# Interface mutations in a minibinder against a HotDog ACOT-type domain

The starting design is an 84-residue minibinder that sits against a HotDog ACOT-type domain-containing protein, using two helices and the loops on either side of one of them.

Target sequence: MVNGPDHAPQGPQGAAPSRPRATETRITHIVFPGTTNHHGTLFGGEALSMMDSAAFIAATRYCRRKVVTRHLDAMEFSRPIPQGSLVELIARVVKTGRSSMTVLVELFTEDMYSEKRELGCSGTFVLVALGADGQPTPVPALEAGPT

Starting binder sequence: QRPITLKQAIKLVRYFQAKYLKENPEVVEKGELSKKDVKEIRKKTDEYIKENGLIAPKFSDSVFEFLVKMDMDMPIEMKLPKLN

Co-folded model of the target and the binder:
């Protein structure tokens, strides 16, 4: 017998092991005619709105506070997004400040009747967490990568 | 100061883009916005936001350029969006 019985298990008694914060959100949509121009491709403004919603969800799940979008940056448009496509938005919290979360959002198009999938556009959204008083409030620090 | 959503900000950008294209039909015929065109659209949009005491999400230059170049075929007539 070594000192095993005198030591409490680390997990259940001290604190639950830290769970990773949810940092990624995936949302799938169909591109309907009401959101496309007369060429049958998704309006750029509508694409930005979908991406902002995905970023909003990712940031909300990360900090569990009300969030507002403050800044959009690093927009890349790779190709038109046709009517009748599936789109998958992947939003990831990639950086945090004191009260801010930088969310990378990628919008992929996917053909309905094949497995062809391509990046349509991407962008960076900065969202800020708000406290009950409407002022910026701290968010959890992003966990370091695998090391 | 009155905060507006990203969707409302996009509608403002589209309004000033459409107004600019209507006032500059040669740009429509060319089918391209120059850097000068984009700067003018942004200037008018930013002036409206400031003059009306609005707080909008900030677009970087690249995002603003993407938005106005992507949607050049917007309807000819648009009303200013209803804010709040």

Binder residues K58 to S60 run alongside a target strand, making backbone hydrogen bonds with target R70 and L72. Binder helix 1 (L6, I10) and helix 4 (V63, F66, L67, M70) cover a largely nonpolar target surface that includes L48, L72, M75 and F77. In the loop after helix 4, binder D71 hydrogen-bonds to the backbone of target G44 and G45, while binder D73 and M74 rest on target H38 and F43, respectively.

All structures and binding changes described here are computational predictions, not experimental observations. Each trial is compared with the parent sequence, meaning the best design up to that point.

## The surface around target L48 and L72

Trial 1 combines L6→E + L67→I + D71→Y. In the parent, L6 touches target D52 and L72, L67 touches target L48, and D71 lies on target F43 while bonding to the G44 and G45 backbone. As a result of these mutations, predicted affinity falls sharply. No reliable bound structure emerges. A carboxylate near target D52 and the loss of the aspartate's hydrogen bonds are both plausible causes, but they cannot be separated.

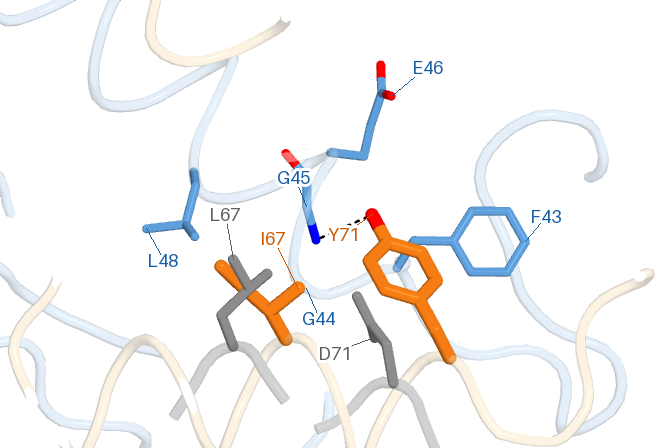
D71→Y and L67→I near target F43, G44, G45 and L48, with old side chains in gray, new ones in orange and target residues in blue. Here and below, any dashes link polar atoms that lie close in one sampled model; the discussion ignores those that don't recur across predictions.

Trial 2 introduces L6→Y + F59→E + V63→I. All three original residues contact target L72, and V63 also reaches target D73 and M75. The variant is predicted to be strongly affinity-lowering. Its placement on the target is uncertain, though crowding at position 6 or a charge against nonpolar L72 could be responsible.

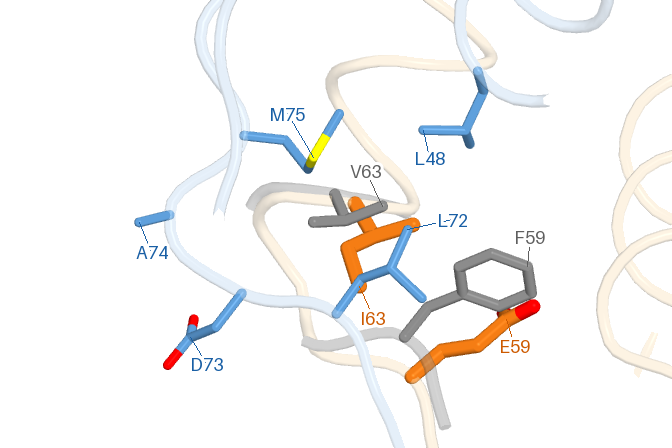
V63→I and F59→E beside target L48, L72, D73 and M75.

Trial 3 tests L6→Y + R14→E + S62→D. L6 sits on target D52 and L72, whereas R14 only grazes target F43 and G45, and S62 grazes target D73 to M75. Swapped into the parent sequence, the set severely impairs modelled binding. No dependable pose results. The tyrosine shared with trial 2 hints at limited room at position 6, although neither trial isolates it.

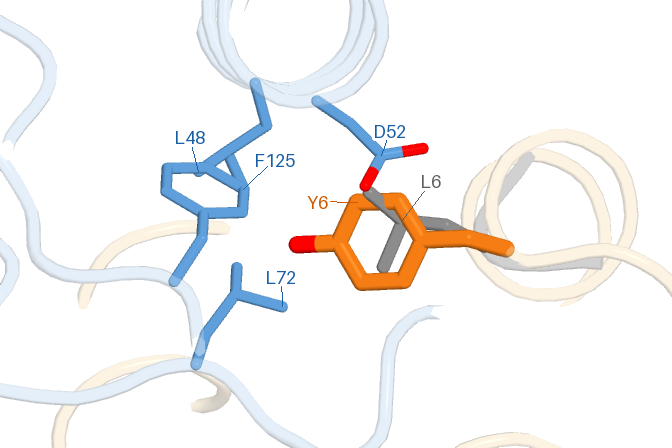
L6→Y among target L48, D52, L72 and F125.

Trial 4 makes the single mutation V63→K, replacing a valine that rests against target L72, D73 and M75. For this variant, binding is expected to deteriorate greatly. The complex cannot be modelled with confidence. Despite the nearby target aspartate, the site probably buries too much of the side chain to suit a long, charged lysine.

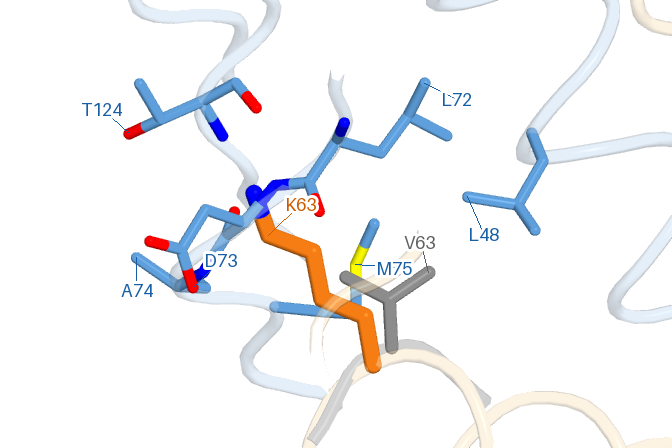
V63→K, laid onto the earlier design's pose, with target L48, L72, D73 and M75.

## The flanks at target F43, G45 and M75

Trial 5 applies M74→V to a loop residue that leans on target F43. With this mutation, computed affinity holds, and the parent is retained. The shorter valine makes no persistent target contact, suggesting that the methionine's contact contributes little.

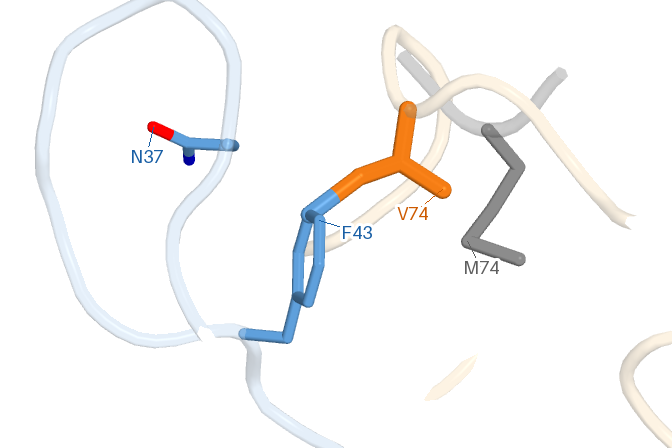
M74→V near target N37 and F43.

Trial 6 alters helix 4 with S62→D + V63→I + F66→M. S62 is at the margin of the interface, V63 contacts target L72, D73 and M75, and F66 spans target G44, L48, M75 and F77. The variant is predicted to be affinity-preserving and is not carried forward. D62 has no stable contact, I63 keeps the valine's partners, and M66 lies on target M75, E76 and F77. Binder K58 loses its hydrogen bond to target H71, and S60 loses those to target L72 and D73. Keeping positions 63 and 66 nonpolar may be what makes these shifts tolerable.

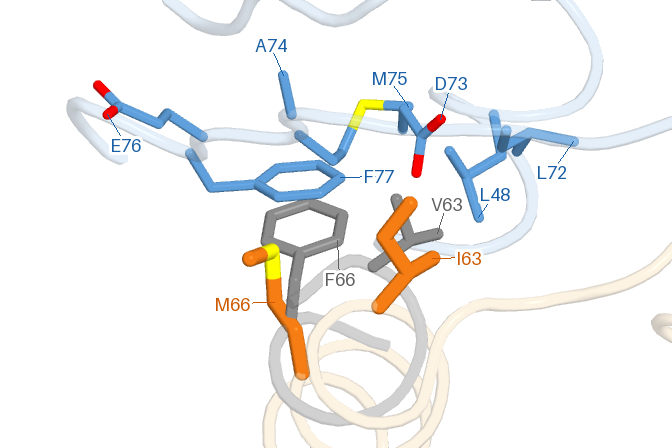
V63→I and F66→M with target L72, D73, M75, E76 and F77.

Trial 7 places I10→W in helix 1, where isoleucine meets target G45 and L48. In the parent background, the change does not appreciably alter predicted binding, so I10 stays. Tryptophan touches the same residues, while packing gained elsewhere accompanies lost hydrogen bonds along the strand. The position seems to have room for bulk without benefiting from it.

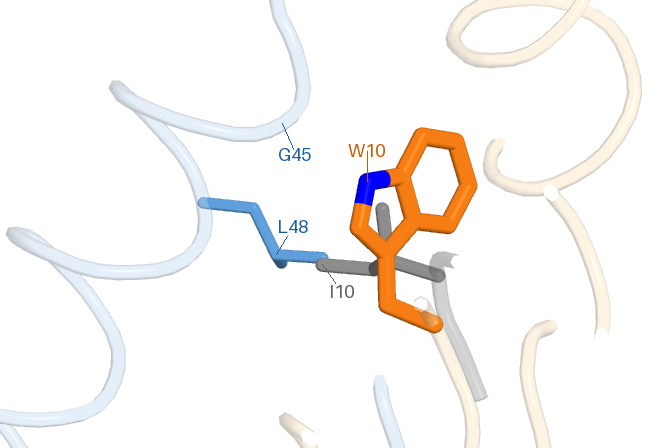
I10→W beside target G45 and L48.

Trial 8 examines S62→W, at a serine that only brushes target D73, A74 and M75. For this variant, modelled binding deteriorates. There is no trustworthy pose to explain why, but since aspartate is tolerated here in trial 6, the indole may simply be too large.

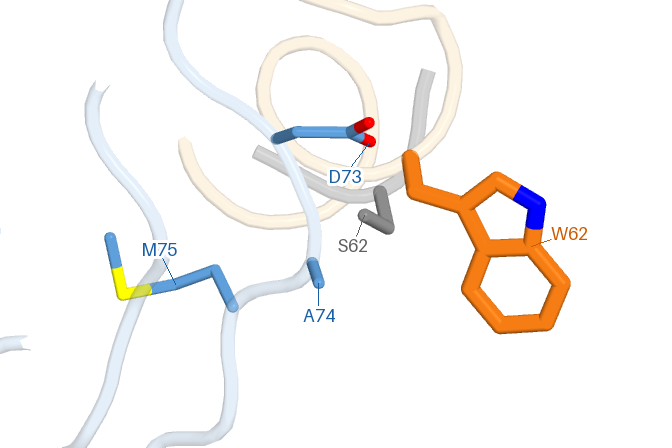
S62→W next to target D73, A74 and M75.

## The target strand and neighbouring helix

Trial 9 introduces P57→E just before the binder's strand-pairing segment, where proline lightly touches target T69, R70 and L72. As a result, predicted affinity decreases. The bound arrangement is unresolved. Proline may hold the loop in shape for pairing, or glutamate may be repelled by target D52.

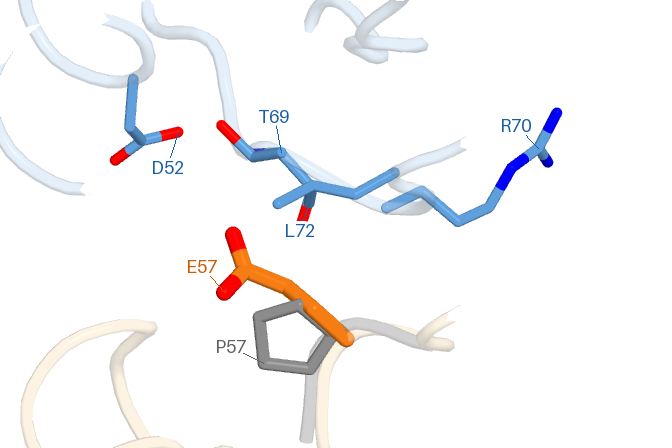
P57→E near target D52, T69, R70 and L72.

Trial 10 changes helix 1 with L6→V + R14→Y + E23→K. L6 contacts target D52 and L72, R14 skims target F43 and G45, and E23 has no lasting target contact. The variant is predicted to be strongly affinity-enhancing and becomes the parent sequence. V6 keeps the leucine's partners and adds target T69, Y14 hydrogen-bonds to the target G45 backbone, and K23 remains unengaged. Binder K58 now packs against target H71 instead of bonding to it. The compact valine may let the helix seat more closely, but no mutation can be credited alone.

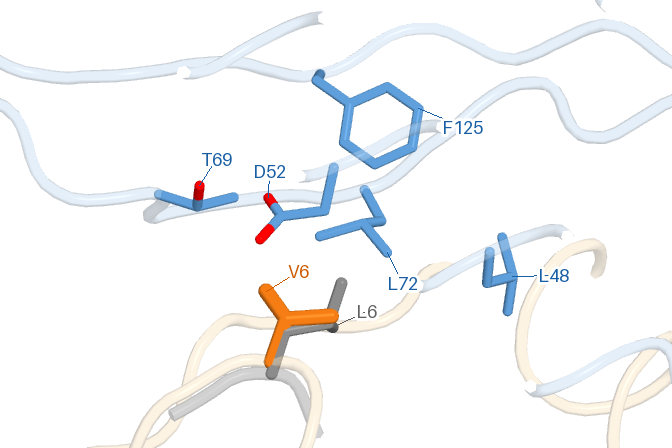
L6→V among target L48, D52, T69 and L72.

Trial 11 combines I10→H + S62→D + L67→M. In the new parent, I10 touches target G45 and L48, S62 hydrogen-bonds to the target M75 backbone, and L67 touches target L48. Introduced together, the mutations greatly impair computed binding. H10 keeps only the G45 contact, D62 loses the hydrogen bond, and M67 stays on L48. A polar histidine that no longer covers target L48 is one likely cause, though the other mutations may contribute.

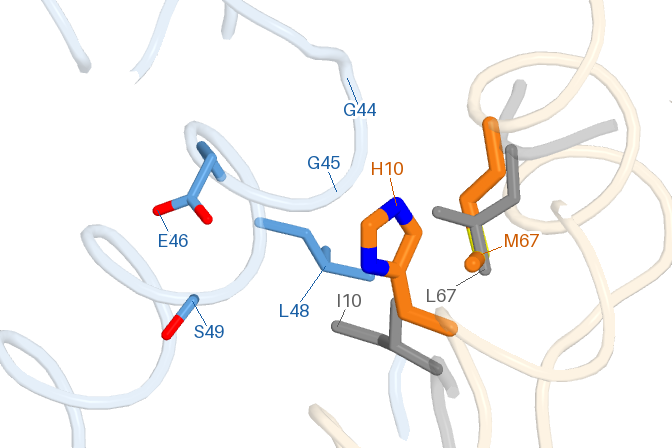
I10→H and L67→M with target G44, G45 and L48.

## The target loop around H38 and F43

Trial 12 makes M70→N in helix 4, where methionine lies against target F77. For this variant, predicted binding improves, and it becomes the parent sequence. N70 only brushes target L42, F43 and G44, and binder S62 loses its bond to target M75. These contacts do not explain the gain.

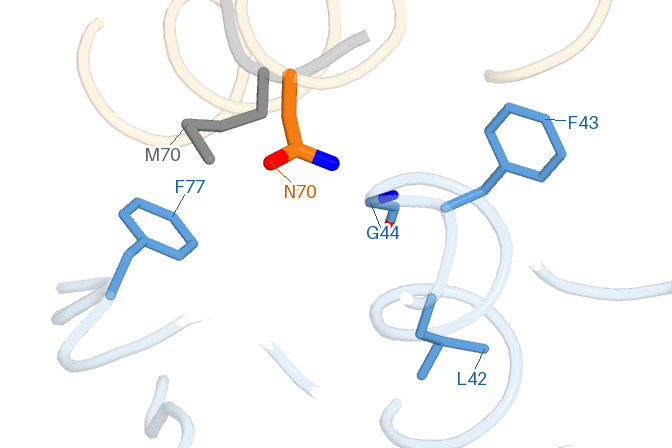
M70→N near target L42, F43, G44 and F77.

Trial 13 tests V6→I + L67→A + D71→P. V6 contacts target D52, T69 and L72, L67 covers target L48, and D71 lies on target F43 and G44, bonding to the G44 and G45 backbone. As a result of the set, modelled affinity drops steeply. I6 keeps the valine's contacts, but A67 scarcely reaches the target and P71 disengages. Aspartate suits the exposed amides at the start of a helix, so losing D71 is probably costly, as may be the thinner packing on target L48.

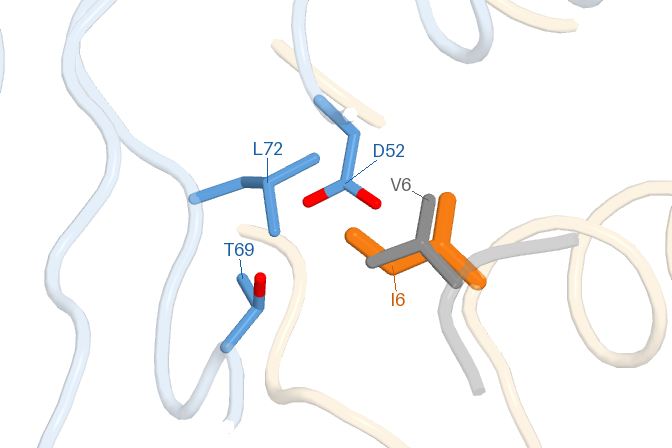
V6→I beside target D52, T69 and L72.

Trial 14 applies D73→E to the binder aspartate that both touches and hydrogen-bonds to target H38. The variant is predicted to be affinity-lowering. Glutamate preserves both interactions, but contacts shift elsewhere: binder V63 leaves target L48, for example, and binder D71 stops packing against target G44. The longer side chain may displace the binder, although the local contacts show no clear defect.

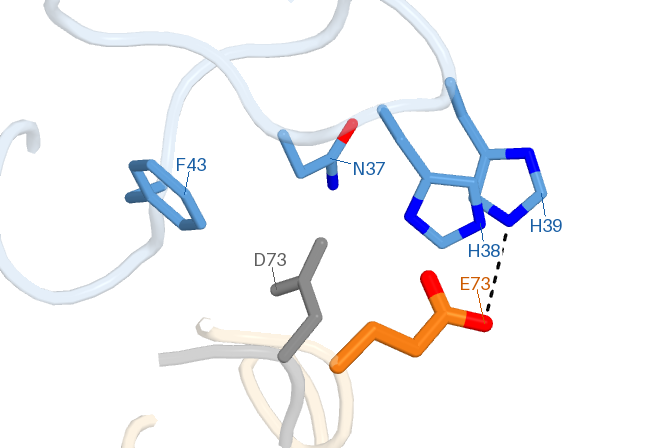
Binder D73→E with target N37, H38, H39 and F43.

Trial 15 introduces S60→D + D73→P + M74→G. S60 pairs with the target L72 backbone and hydrogen-bonds to target D73, while binder D73 and M74 engage target H38 and F43. Placed in the parent sequence, the changes severely impair predicted binding. D60 retains the pairing and bonds to the target A74 backbone, but brings its negative charge close to target D73. P73 and G74 make only glancing contacts. Repulsion and a loosened loop probably act together.

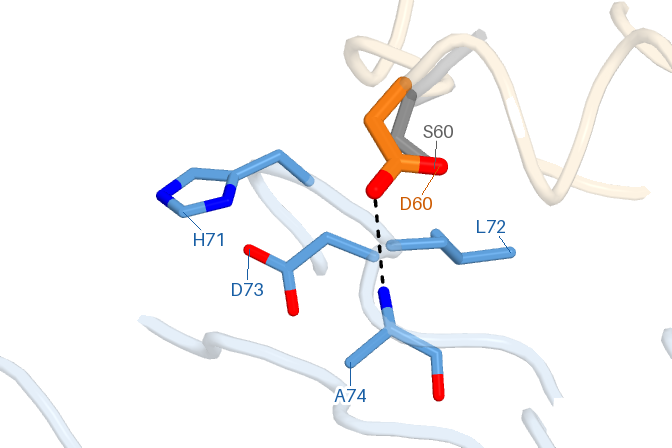
S60→D alongside target H71, L72, D73 and A74.

Trial 16 isolates D73→P, replacing the binder's hydrogen-bond partner for target H38. For this variant, binding is expected to deteriorate, though less than in trial 15. Proline still touches H38 but no longer bonds to it, and binder D71 loses its bond to target G45. Together with trial 14, this suggests that both the carboxylate and its short reach matter.

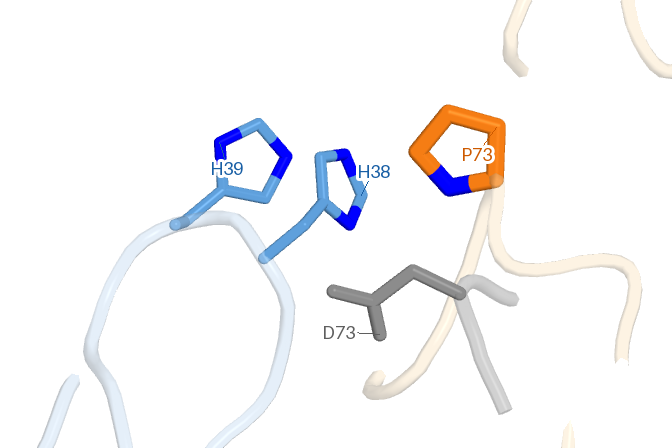
Binder D73→P near target H38 and H39, with the old binder laid onto the new pose.

## Contacts at target G45 and H71

Trial 17 combines I10→V + Y14→N + K58→V. I10 touches target G45, Y14 bonds to that residue's backbone, and K58 pairs with target R70 and L72 while resting on H71. With these mutations, computed affinity holds, and the parent is retained. V10 and V58 preserve their contacts, N14 has no consistent partner, and binder S62 regains its bond to target M75. Pairing through the backbone plausibly makes the lysine side chain dispensable. The Y14 bond also appears nonessential, unless the other changes compensate for it.

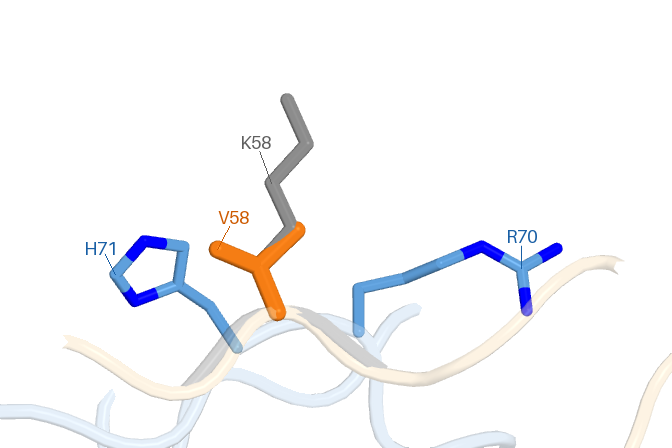
K58→V beside target R70 and H71.

## The interface as a whole

The best design comes from trial 12 and carries L6→V + R14→Y + E23→K + M70→N. It is predicted to bind far better than the starting design, with a confidently modelled interface.

Final binder sequence: QRPITVKQAIKLVYYFQAKYLKKNPEVVEKGELSKKDVKEIRKKTDEYIKENGLIAPKFSDSVFEFLVKNDMDMPIEMKLPKLN

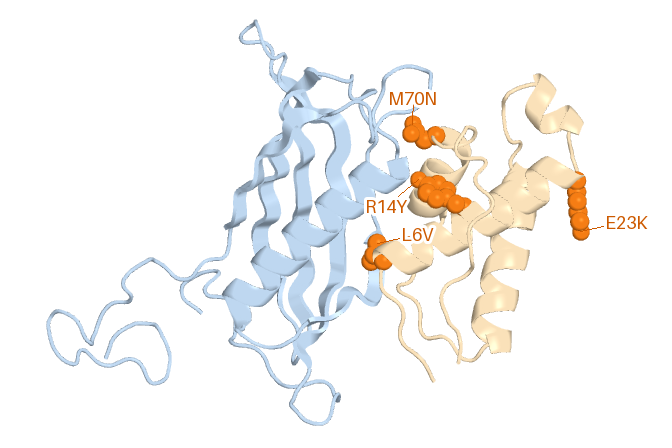
The final complex, with the target in pale blue, the binder in pale orange and side chains that differ from the start as orange spheres.

The predictions favor a binder whose residues 58 to 60 pair with the backbone of target R70 and L72, with nonpolar side chains at 6, 10, 59, 63, 66 and 67 covering the surface around target G45, L48, L72, M75 and F77. They favor aspartate at binder 73, facing target H38, and asparagine over methionine at 70. On the evidence of combined mutations, they also favor a compact valine at 6, serine at 60, leucine at 67 and aspartate at 71, against the backbone of target G44 and G45. Binder positions 14, 58 and 74 appear more permissive, and position 10 accepts nonpolar residues of different sizes.

The clearest changes to avoid in the binder are lysine at 63, tryptophan at 62, glutamate at 57, and glutamate or proline at 73. With less certainty, the predictions also disfavor tyrosine at 6, histidine at 10, and acidic residues at 6, 59 or 60, where they would meet target D52, L72 or D73.